Designing a minibinder for an Aeromonas veronii protein

The target is an M949_RS01915 family surface polysaccharide biosynthesis protein from Aeromonas veronii. Its binding site consists mostly of beta strands, with a few helix and loop residues.

Target sequence: MPATEEDSRSLAITGLGTLNGEQEWGLYDSVTNCNLDMFININPAGFEVVELTGKGDYYLLLSYSMACRGGLDPGDVKYFAYRDGKKFALRGVEHFVADGKPIYPEEKPEPVAGENLKKHLELYRYMVKKWPQLSTVVIE

Starting binder, 76 residues: MKIKIDISKDKDGKVFADIYKKSKGIEAVLTISSKDNTGQVLLNGAQIIKFKGKEVDYKYSVNDPELKKKFEELLK

Here is the predicted structure of the unmutated complex.
Amino acid sequence: MPATEEDSRSLAITGLGTLNGEQEWGLYDSVTNCNLDMFININPAGFEVVELTGKGDYYLLLSYSMACRGGLDPGDVKYFAYRDGKKFALRGVEHFVADGKPIYPEEKPEPVAGENLKKHLELYRYMVKKWPQLSTVVIE
Amino acid sequence: MKIKIDISKDKDGKVFADIYKKSKGIEAVLTISSKDNTGQVLLNGAQIIKFKGKEVDYKYSVNDPELKKKFEELLK
Repeated sequence: MPATEEDSRSLAITGLGTLNGEQEWGLYDSVTNCNLDMFININPAGFEVVELTGKGDYYLLLSYSMACRGGLDPGDVKYFAYRDGKKFALRGVEHFVADGKPIYPEEKPEPVAGENLKKHLELYRYMVKKWPQLSTVVIE
Repeated sequence: MKIKIDISKDKDGKVFADIYKKSKGIEAVLTISSKDNTGQVLLNGAQIIKFKGKEVDYKYSVNDPELKKKFEELLK
């Protein structure tokens, strides 16, 4: 019997954001110890700069998904906004759709919002409206 | 609004995919890297690189003009 064990595998995302040359925020996330297929997927539709109040208040938004999986197990979906050194978060899972129908109909497609995000209604509404585009995976 | 994507490999074979965004005085760099021998980087659902051991297999190069153009159009 072989004594060899599969090596620990990992994939990481790091982020650095600046405003006028000064570090404003950082990001770190990872898939670790994965013996299956692993990925980190940045969703370009969620990678934007927006102004929501008309007062010159800009947010950097970014979204990515990640998983360690061997099939159609839903991965994690992260959707973040950054402004003034603060992070606002929506977190949830991939929502798989085949032939126009959910593969996992018992799973809720709704994300979980951080407490500070819930207190910022314009941003919260924007991010929740965007969430289906960022979290839906169409299987063909 | 423009995204730049750079892919590089260090002397130990570790692969980095750097994704840059600059707009409205905000600059962001997102870096995806593999510490170990397998993994993949996806962008807009497309596999850009696949790691196996210390080798890197590119499905799309950083110089793929059509992928880059589609990605840039999404961010306008």

At the start, the binder's third strand pairs with the target backbone at A12, T14, L16 and T18, while its first helix lies against target F39, N41 and P44. All structures and binding effects here are computed rather than measured, and may be mistaken. Each round changes the best design so far and is compared with it. Replacements always refer to the binder.

Round 1. Q: Do K24->F, D36->K and F51->Y make a better, worse or equivalent binder?

A: A far worse one is predicted. Binder D36 rests against target S8 and R9 and hydrogen-bonds to the R9 backbone, whereas lysine finds no steady partner. Position 24 loses target V49, and position 51 loses target L11. Any of these losses may contribute.

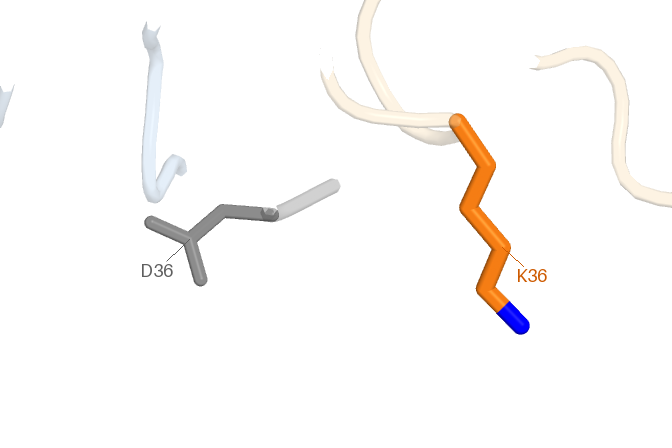
D36->K, with the old binder laid onto the new pose, the old side chain gray and the new orange; target residues, blue elsewhere, are too distant to draw. The close-ups each come from a single predicted structure, whose polar contacts are dashed; only those that persist from model to model count as bonds in the text.

Round 2. Q: Tighter or looser binding after K21->L, I48->M and F51->Y?

A: Tighter, by prediction, and all three are carried forward. On the second strand, leucine keeps lysine's contacts with target F47 and E48, and its nonpolar side chain may suit the aromatic ring better. In the binder's first helix, M48 has no steady contact and Y51 only grazes target L11. The gain cannot be assigned to one replacement.

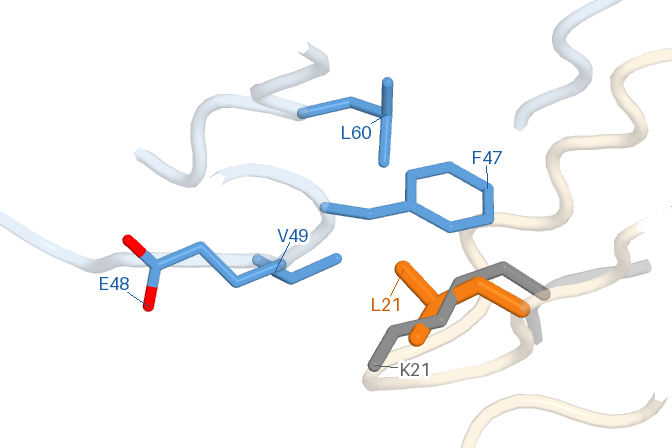
K21->L beside target F47, E48, V49 and L60.

Round 3. Q: Is the I19->N, V29->T and G39->A variant worth pursuing for binding?

A: No, it is expected to bind far worse. Threonine keeps the backbone bond to target L16, and alanine settles against target L11 and M38. Asparagine, however, puts a polar amide against nonpolar target I42 and F47, a plausible cost. Binder I3 also loses target P44 and F47.

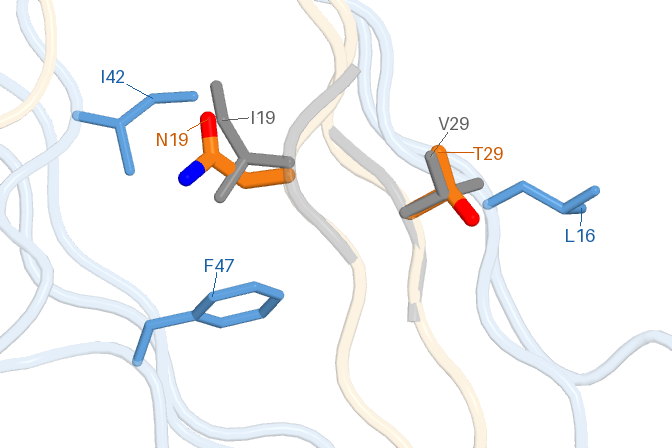
V29->T and I19->N with target L16, I42 and F47.

Round 4. Q: Do G25->A, I32->Y and L43->Y bring a gain in affinity?

A: No, predicted affinity falls sharply, and no reliable bound arrangement emerges. Beforehand, binder G25 forms a backbone bond with target N20, binder I32 nestles among target L11, I13, I40 and I42, and binder L43 meets target I42 and P44. Tyrosine may be too bulky at 32, though the other replacements could also hurt.

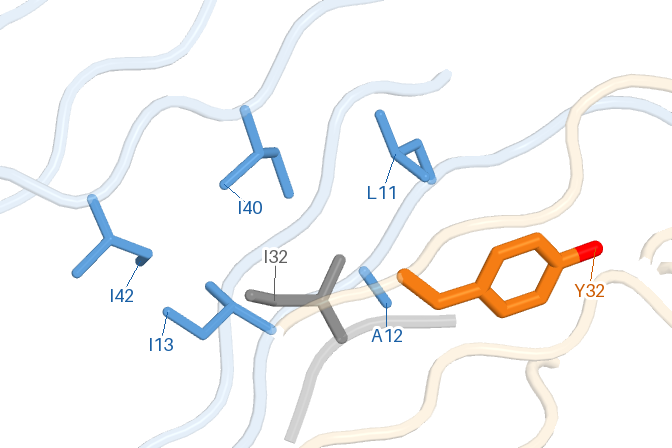
I32->Y laid onto the earlier pose, among target L11, I13, I40 and I42.

Round 5. Q: Do Y20->R, A28->S and D36->E tend to improve or spoil binding?

A: They tend to spoil it in the model. On the third strand, binder A28 fits against target W25, F47 and L60. Serine hydrogen-bonds to that tryptophan but loses the leucine, and neighbouring binder G25 and I26 lose contacts too. A hydroxyl may suit this oily patch poorly. Arginine only brushes target F47, while glutamate reaches target S8 and R9.

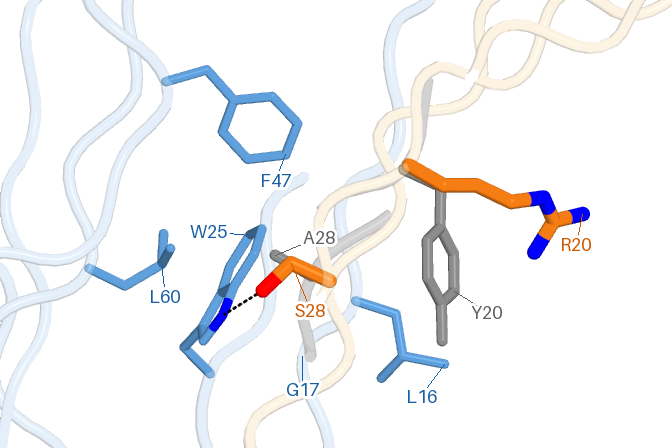
A28->S and Y20->R with target W25, F47 and L60.

Round 6. Q: Evaluate Y20->K, A28->E and D36->E: better binder, worse binder, or equivalent?

A: Far worse, as computed, with no dependable placement on the target. Binder positions 20 and 36 make only glancing contact beforehand, so the likeliest cause is glutamate bringing bulk and charge into alanine's nonpolar niche.

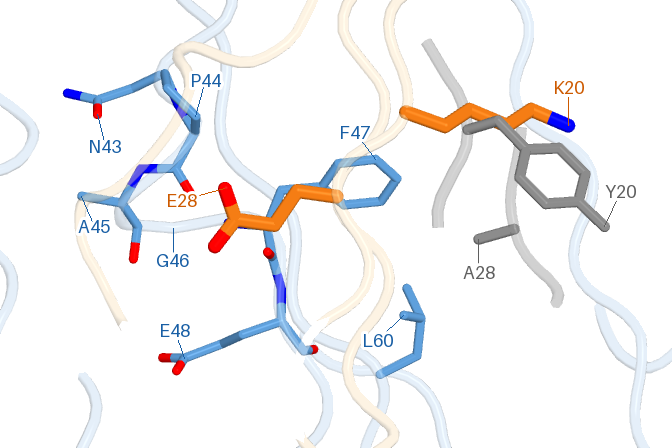
A28->E and Y20->K laid onto the earlier pose, near target P44, F47 and L60.

Round 7. Q: Tighter or looser binding after K24->I, T38->Y and G39->W?

A: Much looser is the prediction, and the binder's position becomes uncertain. Binder K24 originally leans on target Y58, while binder T38 and G39 skim target L11 and M38. Two large rings may crowd this end of the helix, but their effect is not isolated.

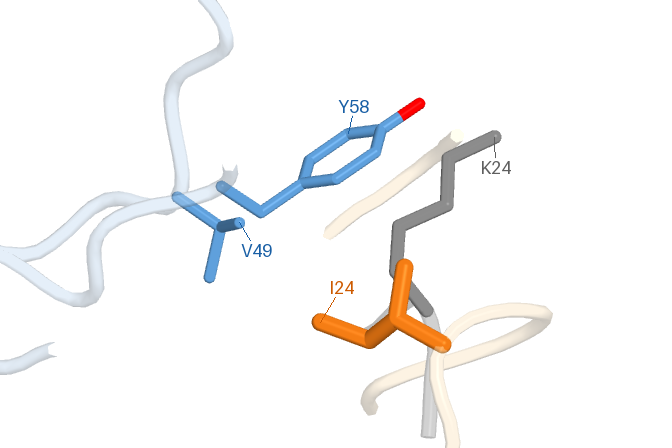
K24->I beside target V49 and Y58.

Round 8. Q: Is the I32->K variant worth pursuing for binding?

A: No, modelled binding is far worse, with no trustworthy complex. This lone replacement shows that position 32 matters. Isoleucine sits among target L11, I13, I40 and I42, where lysine would probably have to bury an unpaired charge.

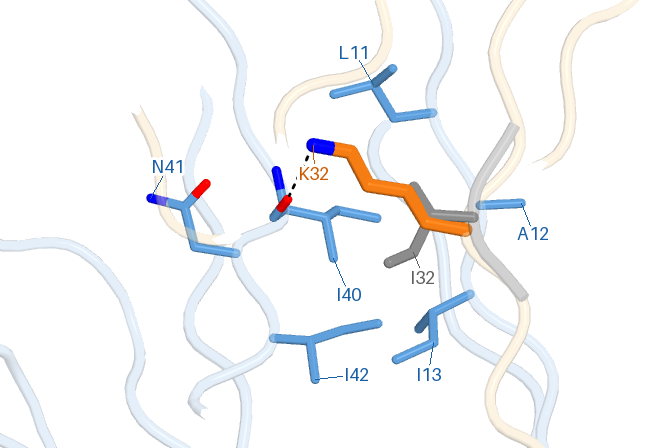
I32->K among target L11, I13, I40 and I42.

Round 9. Q: Is K52->F a gain-of-affinity replacement?

A: Yes, predicted affinity improves greatly, and F52 is carried forward. Lysine at this first-helix position has no steady contact, and phenylalanine only grazes target P44 and F47, which hardly explains the gain. Elsewhere, binder N37 and Q40 gain hydrogen bonds to the backbones of target M38 and I40, although binder K35 loses its backbone bond to target S10. The ring may help the helix settle differently.

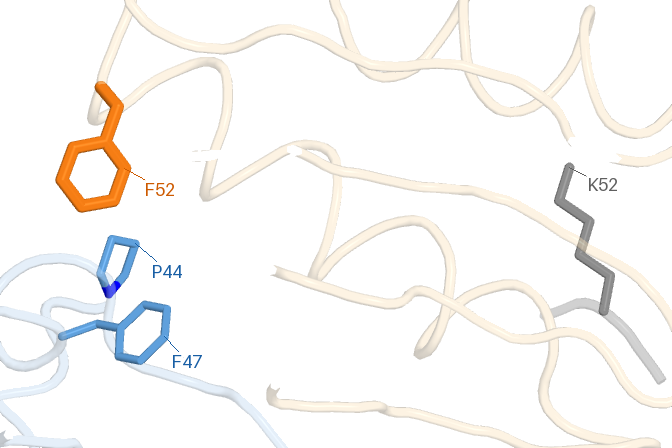
K52->F near target P44 and F47, with the old binder laid onto the new pose.

Round 10. Q: Would K14->I, K24->F and I32->V improve or spoil binding?

A: Seemingly neither, by prediction, so they are not kept. Position 14 has no steady contact either way, and position 24 still meets target Y58. The smaller valine loses target I40 but retains I13 and I42, apparently enough nonpolar contact.

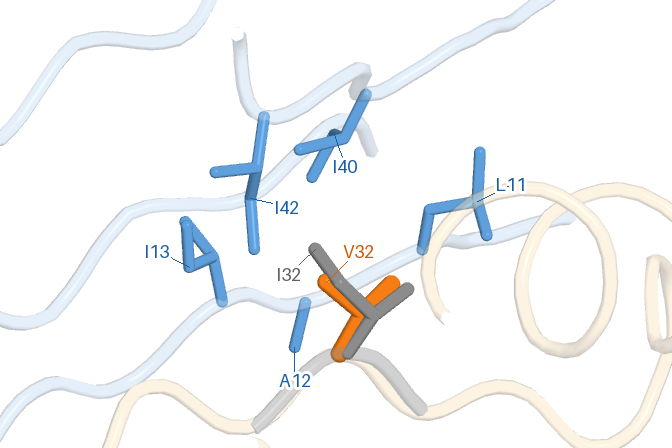
I32->V with target I13, I40 and I42.

Round 11. Q: Evaluate Q40->E, N44->A and M48->F: better, worse, or equivalent?

A: Worse, in the model. Binder Q40 hydrogen-bonds to the backbone of target I40, and binder N44 to that of target I40 and I42. These bonds vanish, probably because neither new side chain can donate one as an amide does. Phenylalanine keeps the contacts that binder M48 now makes with target I42, P44 and F47, so the lost bonds are the likelier cause.

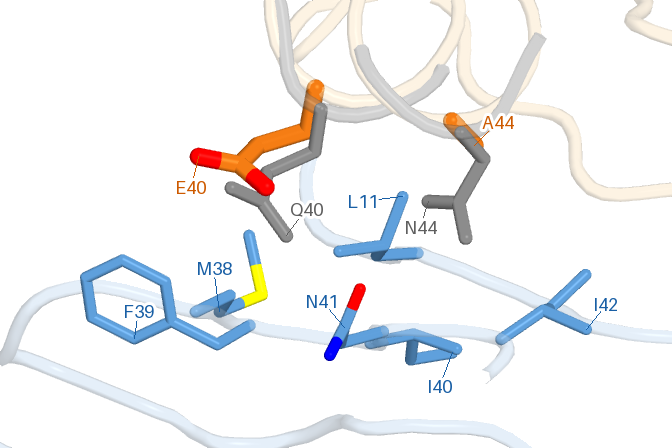
Q40->E and N44->A with target L11, F39, I40 and I42.

Round 12. Q: Tighter or looser binding after S23->A?

A: Neither, really, as computed, and serine stays. Both side chains rest on target V49 from the binder's second strand, suggesting that the hydroxyl adds little.

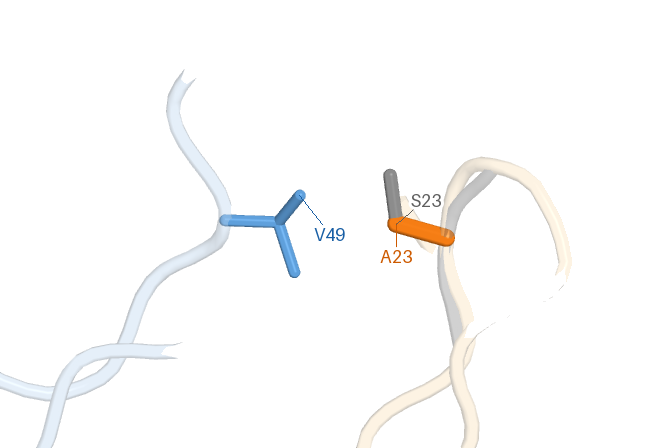
S23->A beside target V49.

Round 13. Q: Is I32->V alone worth pursuing?

A: Not for binding, which is predicted to stay about the same. Valine holds target I42 but loses I13 and I40. The position seems to tolerate a smaller side chain that remains nonpolar. Isoleucine is retained.

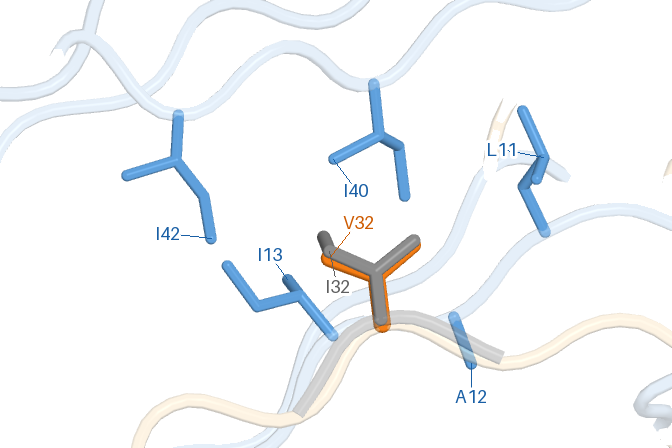
I32->V among target L11, I13, I40 and I42.

Round 14. Q: Do L21->R, K35->E and F52->Y raise affinity?

A: No, expected affinity is essentially unchanged, and none is kept. Arginine hydrogen-bonds to the backbone of target F47 but loses target E48 and L60. Tyrosine bonds to the backbones of target P44 and F47, while the charge reversal in the loop at 35 removes a salt bridge with target E6. Gains and losses may cancel.

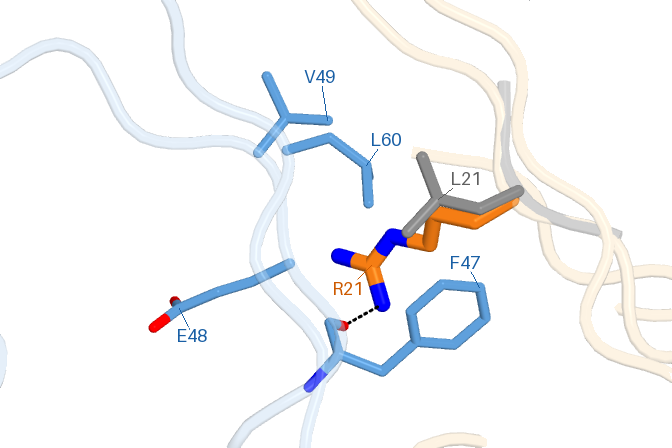
L21->R with target F47, E48, V49 and L60.

Round 15. Q: Do I19->F, A28->R and M48->D tend to improve or spoil binding?

A: They are predicted to spoil it badly, leaving no credible bound structure. All three original side chains touch target F47. Arginine and aspartate would bring charges to the nonpolar surface around it, and phenylalanine adds bulk, so several causes are plausible.

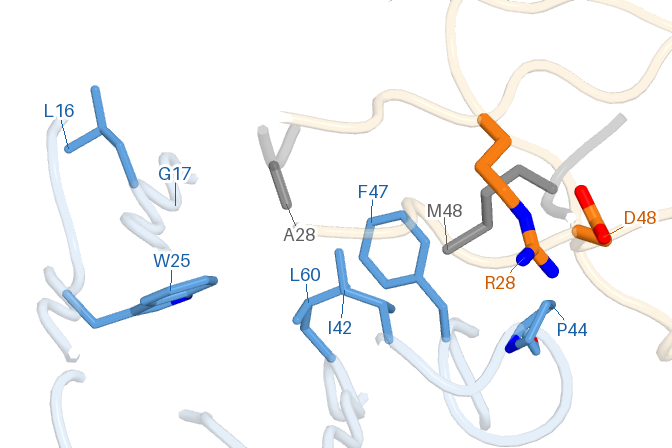
A28->R and M48->D laid onto the earlier pose, near target W25, I42, P44, F47 and L60.

Round 16. Q: Evaluate E27->K, Q47->K and F52->Y: better, worse, or equivalent?

A: Equivalent, by prediction, so they are set aside. Position 27 keeps its backbone bond to target T18. Binder K47 hydrogen-bonds to target N41 and the I42 backbone, and tyrosine again bonds to target P44 and F47. Binder I3, L21 and I32 lose some nonpolar contact, perhaps offsetting the new bonds.

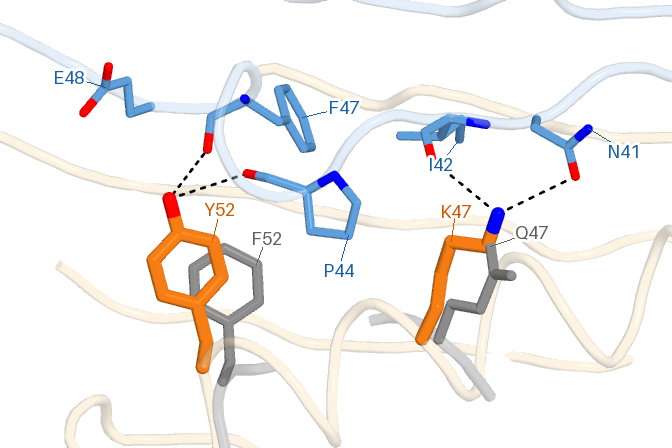
Q47->K and F52->Y with target N41, I42, P44 and F47.

The best design overall comes from round 9 and carries K21->L, I48->M, F51->Y and K52->F. It is predicted to bind far better than the start, with a confidently modelled interface.

Final sequence: MKIKIDISKDKDGKVFADIYLKSKGIEAVLTISSKDNTGQVLLNGAQMIKYFGKEVDYKYSVNDPELKKKFEELLK

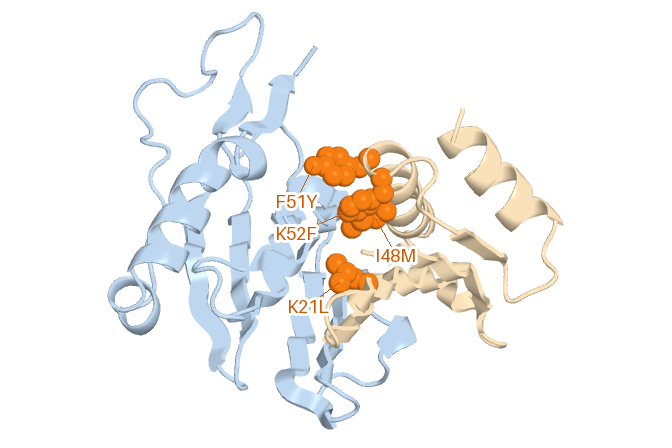
The final complex, with the target pale blue, the binder pale orange and side chains that differ from the start as orange spheres.

The predictions favor a binder whose residues 25 to 33 pair with the target backbone from N20 to A12, with nonpolar side chains facing the target. That means a small alanine at 28, leucine at 30, and isoleucine or valine at 32. Binder I19 and L21 help cover target F47.

In the first helix, they favor amides at 40 and 44 that reach the target backbone, along with M48, Y51 and an aromatic ring at 52 near target P44. The clearest thing to avoid is lysine at 32. Combined replacements also argue against polar or charged residues at 19, 28 and 48, and large rings at 32, 38 and 39. Extra hydrogen bonds bring no predicted benefit in the variants that give up other contacts around positions 21 and 28.